# Reading a nanobody interface, edit by edit

The target is the ribonuclease P protein component from a Marinimicrobia bacterium, possibly one domain of it.

Target sequence: MKYSLSSADFKYVYSNSKSLLIQEIRYYYLKDQNPQLGFIVSRKYGNSVERNLFKRRCRHKFYELIKNGFPYSIIIKPKAQNIDWNIIKSSLESLNAEIT

Starting nanobody, numbered sequentially along the chain: EVQLVESGGGLVQPGGSLRLSCTTSTSISSINLMGWYRQAPGKQRELVASILKNGYLFYADSMKGRFTISRDNARNTVFLEMNNLTTEDTAVYYCNASILTSSRVLKRYWGQGTQVTVSS

All structures and binding outcomes here are computed, and none has been measured.

## 1. S50V

What happens when the binder's Ser50, in CDR2, becomes valine?

Prediction: S50V is predicted to be deleterious. Ser50 only grazes the target's Ala8, yet with valine the binder cannot be placed reliably. A branched, nonpolar side chain may fit poorly here, though so slight a contact does not settle the cause.

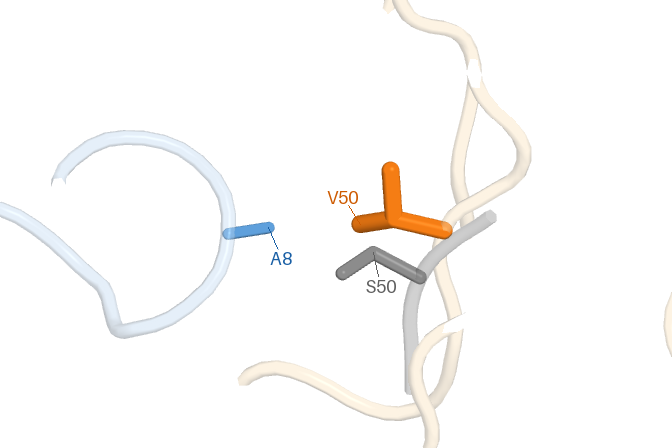
S50V beside the target's Ala8, with the old side chain in gray, the new one in orange and the target in blue. In every panel, a dashed line is a polar contact in that particular model; the text counts only contacts that most of the models share.

## 2. L106R

How does a charged arginine compare with the binder's Leu106, in CDR3?

Prediction: The edit is predicted to be neutral, so leucine stays. Leu106 rests against the target's Tyr12, Leu30 and Asp32, and its backbone hydrogen-bonds to those of Lys31 and Gln33. Arginine keeps all but the Leu30 contact, adding salt bridges to the target's Asp9 and Asp32 and a hydrogen bond to Gln36.

Among several shifts elsewhere, the binder's Arg108 loses its bonds to the target's Asp32 and Asn34. The two arginines may compete for one acidic patch, cancelling the gains.

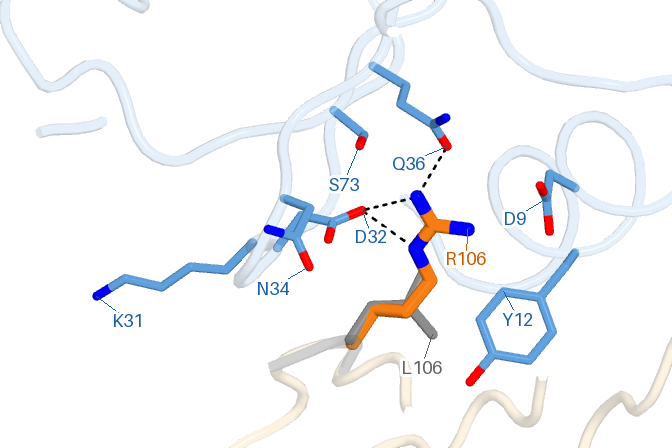
L106R among target residues including Asp9, Tyr12, Lys31, Asp32 and Gln36.

## 3. R104A

What does trimming the binder's Arg104, in CDR3, to alanine do?

Prediction: This variant comes out behind in the prediction. Arg104 donates a hydrogen bond to the backbone of the target's Asn16. Alanine's methyl group cannot do that, which may be why no dependable binding arrangement emerges.

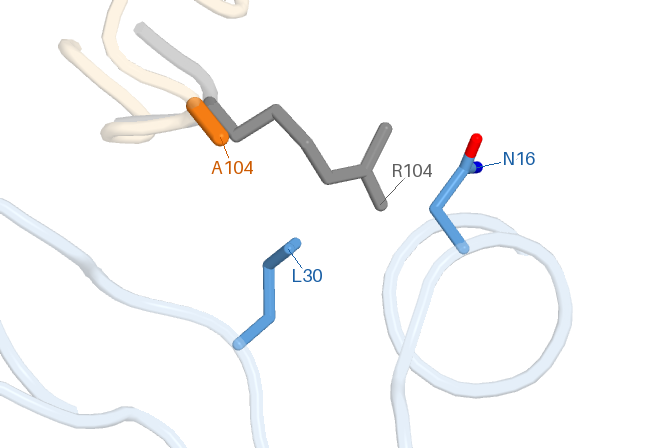
R104A with the target's Asn16 and Leu30.

## 4. R104S

And if the binder's Arg104 becomes serine, which is small but polar?

Prediction: R104S is predicted to destabilize the complex, and the binder's placement is again uncertain. Serine can form hydrogen bonds but is probably too short to reach the target's Asn16. Taken with alanine, this suggests that arginine's length, charge or both matter.

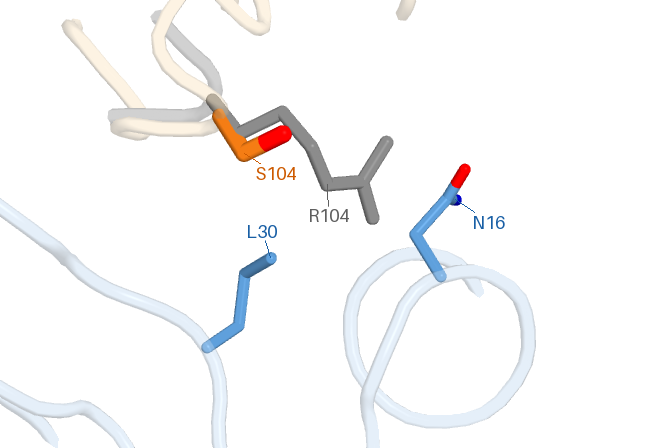
R104S near the target's Asn16 and Leu30.

## 5. L100H

How does histidine fare in place of the binder's Leu100, in CDR3?

Prediction: It is predicted to be deleterious. Leu100 nestles against the target's Tyr12, Asn16 and Leu30, whereas histidine yields no trustworthy model of the complex. A polar ring plausibly makes a poor partner for this largely nonpolar patch.

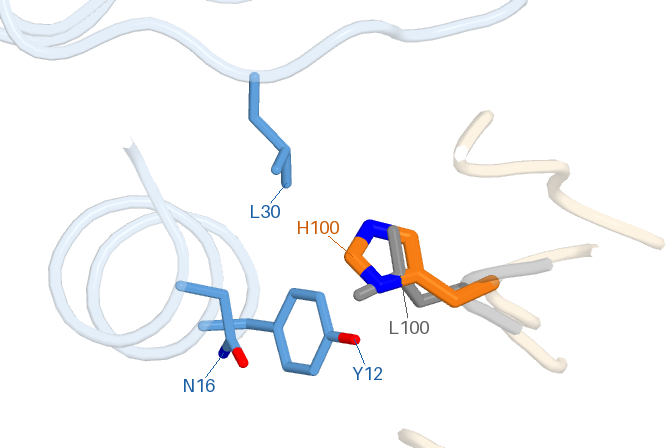
L100H with the target's Tyr12, Asn16 and Leu30.

## 6. L100F

What about a hydrophobic ring, phenylalanine, in place of the binder's Leu100?

Prediction: L100F also comes out behind in the prediction. Leucine's fit against the target's Tyr12, Asn16 and Leu30 gives way to an unresolved binding mode. Hydrophobicity alone seems insufficient: with both rings disfavored, the site probably prefers leucine's size and branched shape.

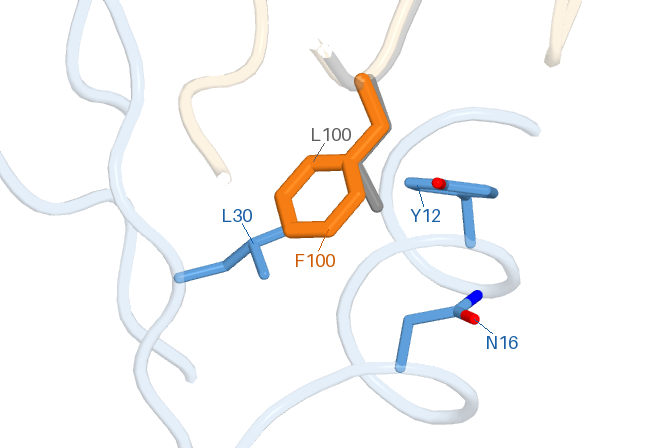
L100F beside the target's Tyr12, Asn16 and Leu30.

## 7. N32F

In CDR1, what follows from changing the binder's Asn32 to phenylalanine?

Prediction: The change is predicted to destabilize the complex. Asn32 both touches the target's Tyr12 and hydrogen-bonds to it. Two aromatic rings can pack well, but this variant has no reliable docked position. Phenylalanine's bulk and its lack of a polar group are both plausible causes.

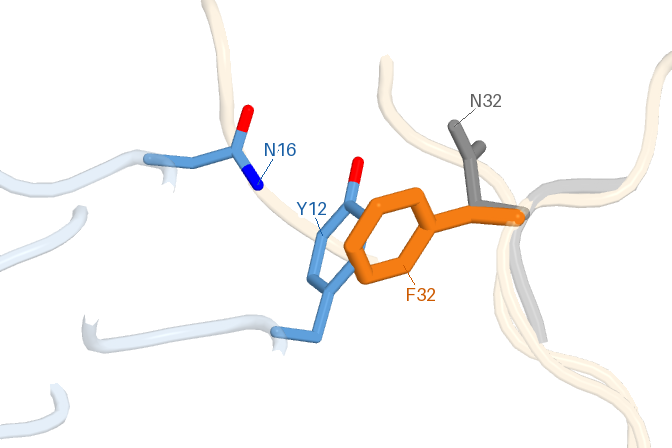
N32F laid onto the earlier design's pose, with the target's Tyr12 and Asn16.

## 8. L106S

Back in CDR3, how does serine compare with the binder's Leu106?

Prediction: Serine comes out behind in the prediction, with the geometry of the complex left in doubt. It could in principle keep the backbone bonds to the target's Lys31 and Gln33, but offers little surface to Tyr12, Leu30 and Asp32. Since arginine is tolerated, the position seems to need a side chain large enough to pack, even if charged.

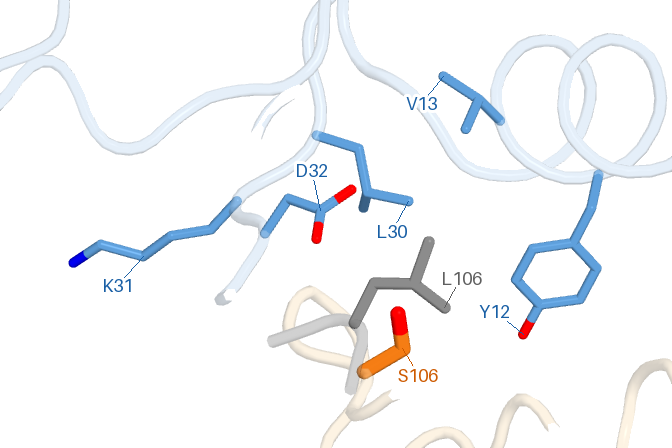
L106S laid onto the earlier design's pose, with the target's Tyr12, Val13, Leu30, Lys31 and Asp32.

## 9. Y56E

What happens when glutamate replaces the binder's Tyr56, in CDR2?

Prediction: Y56E is predicted to be beneficial and enters the working design. Tyrosine simply lies against the target's Lys11, while glutamate forms a salt bridge with it. Pairing the charges apparently outweighs the loss of a hydrogen bond between the binder's Arg108 and the target's Gln36.

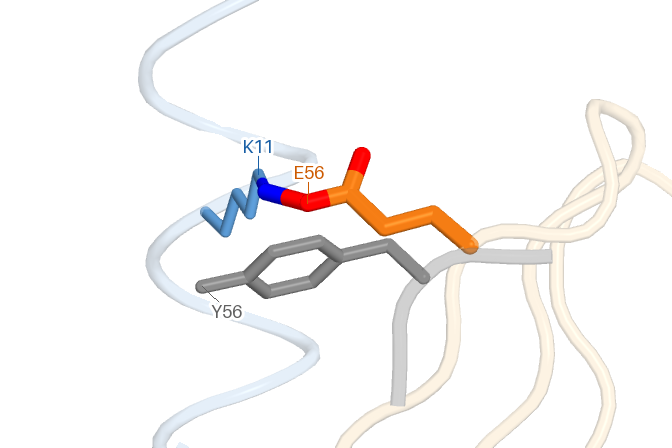
Y56E with the target's Lys11.

## 10. R108H

With Glu56 in place, what does histidine do instead of the binder's Arg108, in CDR3?

Prediction: The variant comes out about level in the prediction, and arginine is retained. Arg108 forms salt bridges with the target's Asp9 and Asp32 and bonds to the Asn34 backbone. Histidine instead hydrogen-bonds to that Asp32, packs against it and Asn34, and makes a backbone hydrogen bond with Gln33. These contacts may compensate for the bridges, even as the binder's Leu100 slips off the target's Asn16.

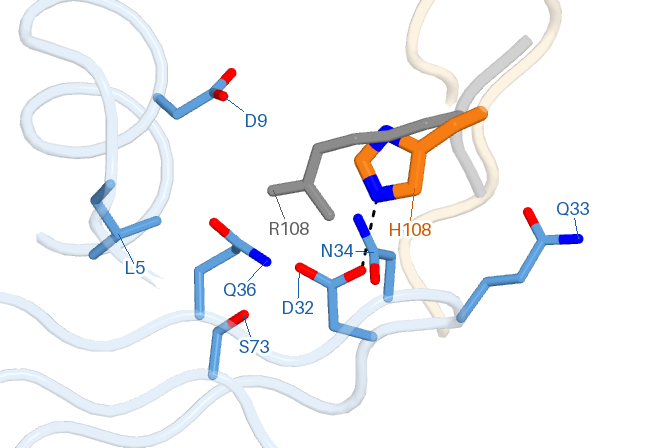
R108H among target residues including Asp9, Asp32, Gln33 and Asn34.

## 11. M34I

Does it matter whether the binder's Met34, in CDR1, becomes isoleucine?

Prediction: M34I is predicted to stabilize the complex and joins Y56E in the working design. Neither side chain touches the target consistently, and the binder's Leu100 loses its packing with the target's Asn16, so the contacts do not explain the gain. Isoleucine might support the loop from within the nanobody.

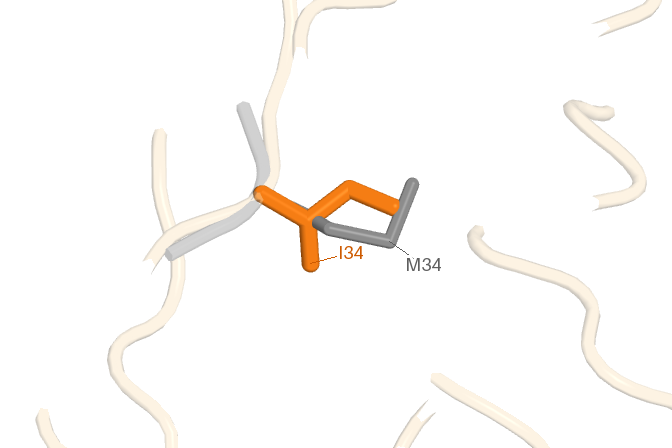
M34I, with no target residue close enough to be drawn.

## 12. N32F

How does phenylalanine at the binder's Asn32 fare now that the working design carries Y56E+M34I?

Prediction: It is predicted to be strongly deleterious. Asparagine still packs and hydrogen-bonds with the target's Tyr12, and phenylalanine again leaves the binder without a credible placement. A setback in both backgrounds suggests a local mismatch.

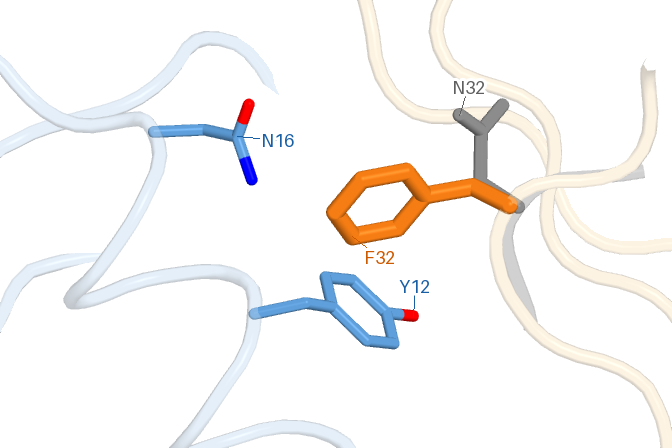
N32F near the target's Tyr12 and Asn16.

## 13. V105R

What is the effect of exchanging the binder's Val105, in CDR3, for arginine?

Prediction: V105R comes out behind the working design in the prediction. Both side chains lean on the target's Lys31, so the contacts offer no clear reason. Repulsion between positive charges is one possibility. Another is that valine better suits the extended backbone with which this stretch pairs with the target.

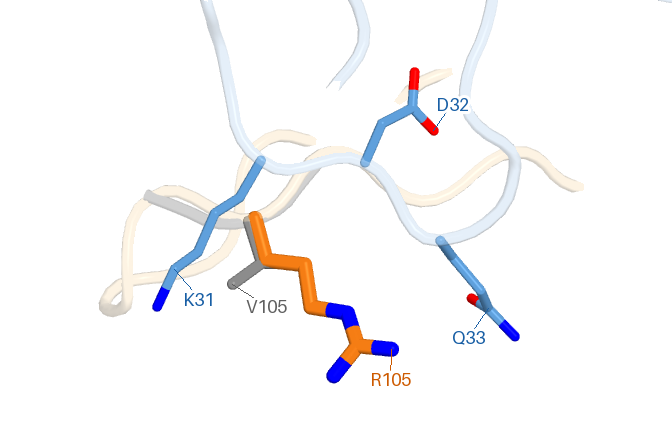
V105R with the target's Lys31, Asp32 and Gln33.

## 14. F58W

What if the binder's Phe58, in CDR2, grows into tryptophan?

Prediction: This edit is predicted to destabilize the complex severely. Phenylalanine covers Ser7, Ala8 and Lys11 on a target helix, while tryptophan keeps only Ser7. The binder's framework Leu47 also loses touch with the target's Ser6. The larger ring probably cannot sit the same way and disturbs the surrounding fit.

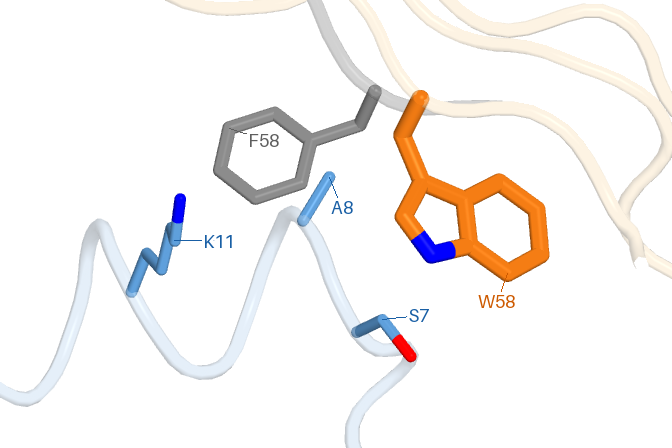
F58W beside the target's Ser7, Ala8 and Lys11.

## 15. I28L

How does the binder's Ile28, in CDR1, compare with its isomer leucine?

Prediction: I28L is predicted to be neutral and is not carried forward. Neither residue makes a lasting contact with the target, and the loop presumably accommodates either shape.

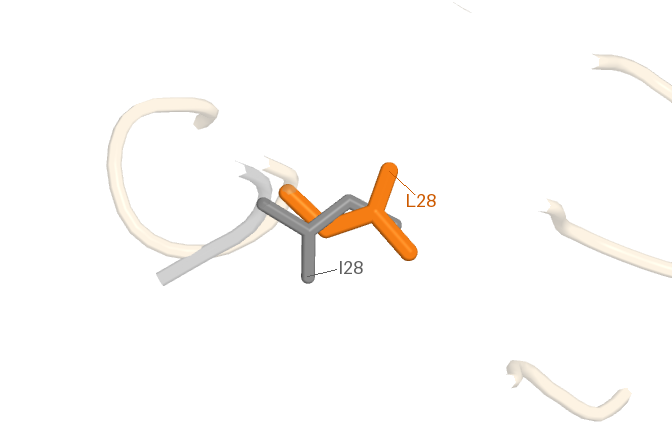
I28L, with no target residue near enough to appear.

## 16. L33H

What comes of putting histidine at the binder's Leu33, in CDR1?

Prediction: The variant comes out far behind in the prediction. Like leucine, histidine sits against the target's Ala8 and Asp9, and both it and the binder's Ser98 gain hydrogen bonds to Asp9. However, the binder's Tyr37 and Leu47 lose their hold on the target's Ser6. The new bonds may not repay that loss and the cost of burying a polar ring.

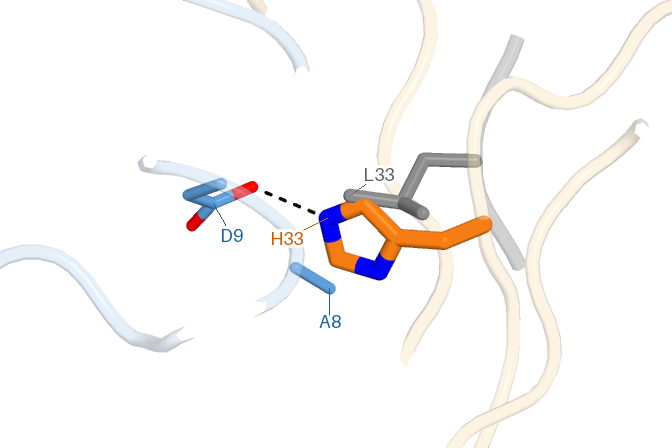
L33H with the target's Ala8 and Asp9.

## 17. N32D

What happens when the binder's Asn32, in CDR1, becomes aspartate?

Prediction: N32D is predicted to be beneficial and is added to the working design. Aspartate has nearly asparagine's shape and preserves both the packing and the hydrogen bond with the target's Tyr12. Its carboxylate may accept that bond more strongly. Elsewhere, the binder's Arg108 gains a backbone hydrogen bond with the target's Gln33 and packing against Asn34, which could also contribute.

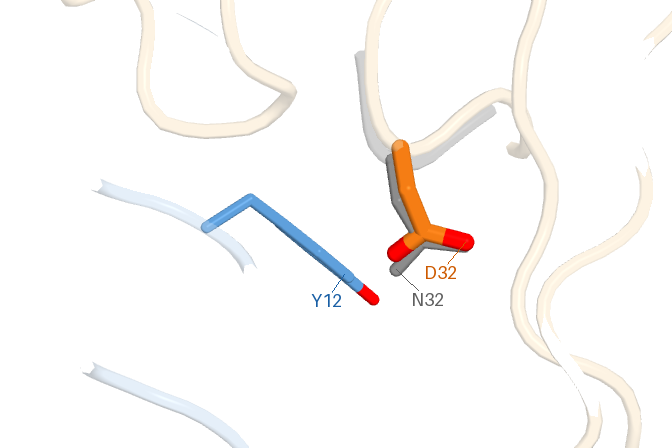
N32D with the target's Tyr12.

## What does this target want from a binder?

The best design carries N32D+M34I+Y56E. It comes out far ahead of the starting nanobody in the prediction, and its interface is modelled with confidence.

Final sequence: EVQLVESGGGLVQPGGSLRLSCTTSTSISSIDLIGWYRQAPGKQRELVASILKNGELFYADSMKGRFTISRDNARNTVFLEMNNLTTEDTAVYYCNASILTSSRVLKRYWGQGTQVTVSS

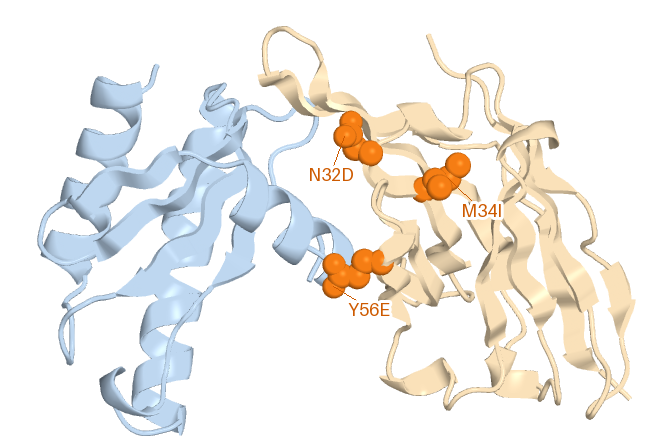
The whole final complex, with the target in pale blue, the binder in pale orange and the side chains that differ from the start as orange spheres.

Along the target's helical face, the predictions favor two well-placed acidic residues on the binder: Asp32 to bond with the target's Tyr12, and Glu56 to pair with its Lys11. They also favor closely fitting nonpolar side chains, the binder's Leu33 and Phe58, around the target's Ala8. The binder's framework residues Tyr37 and Leu47 hold the target's Ser6, and isoleucine is preferred to methionine at binder position 34 despite having no steady contact.

In CDR3, the predictions favor Leu100 against the target's Tyr12 and Leu30, Arg104 reaching its Asn16 backbone, and Val105 beside its Lys31. Binder position 106 pairs with the target's backbone and appears to need a substantial side chain, leucine or arginine. Position 108 accepts arginine or histidine opposite the target's Asp32.

On the binder, the predictions argue against phenylalanine at 32, histidine at 33, either ring at 100, tryptophan at 58, valine at 50, arginine at 105, and short side chains at 104 or 106. Overall, they favor preserving the close fit and matching local charge over adding bulk or simply collecting more bonds.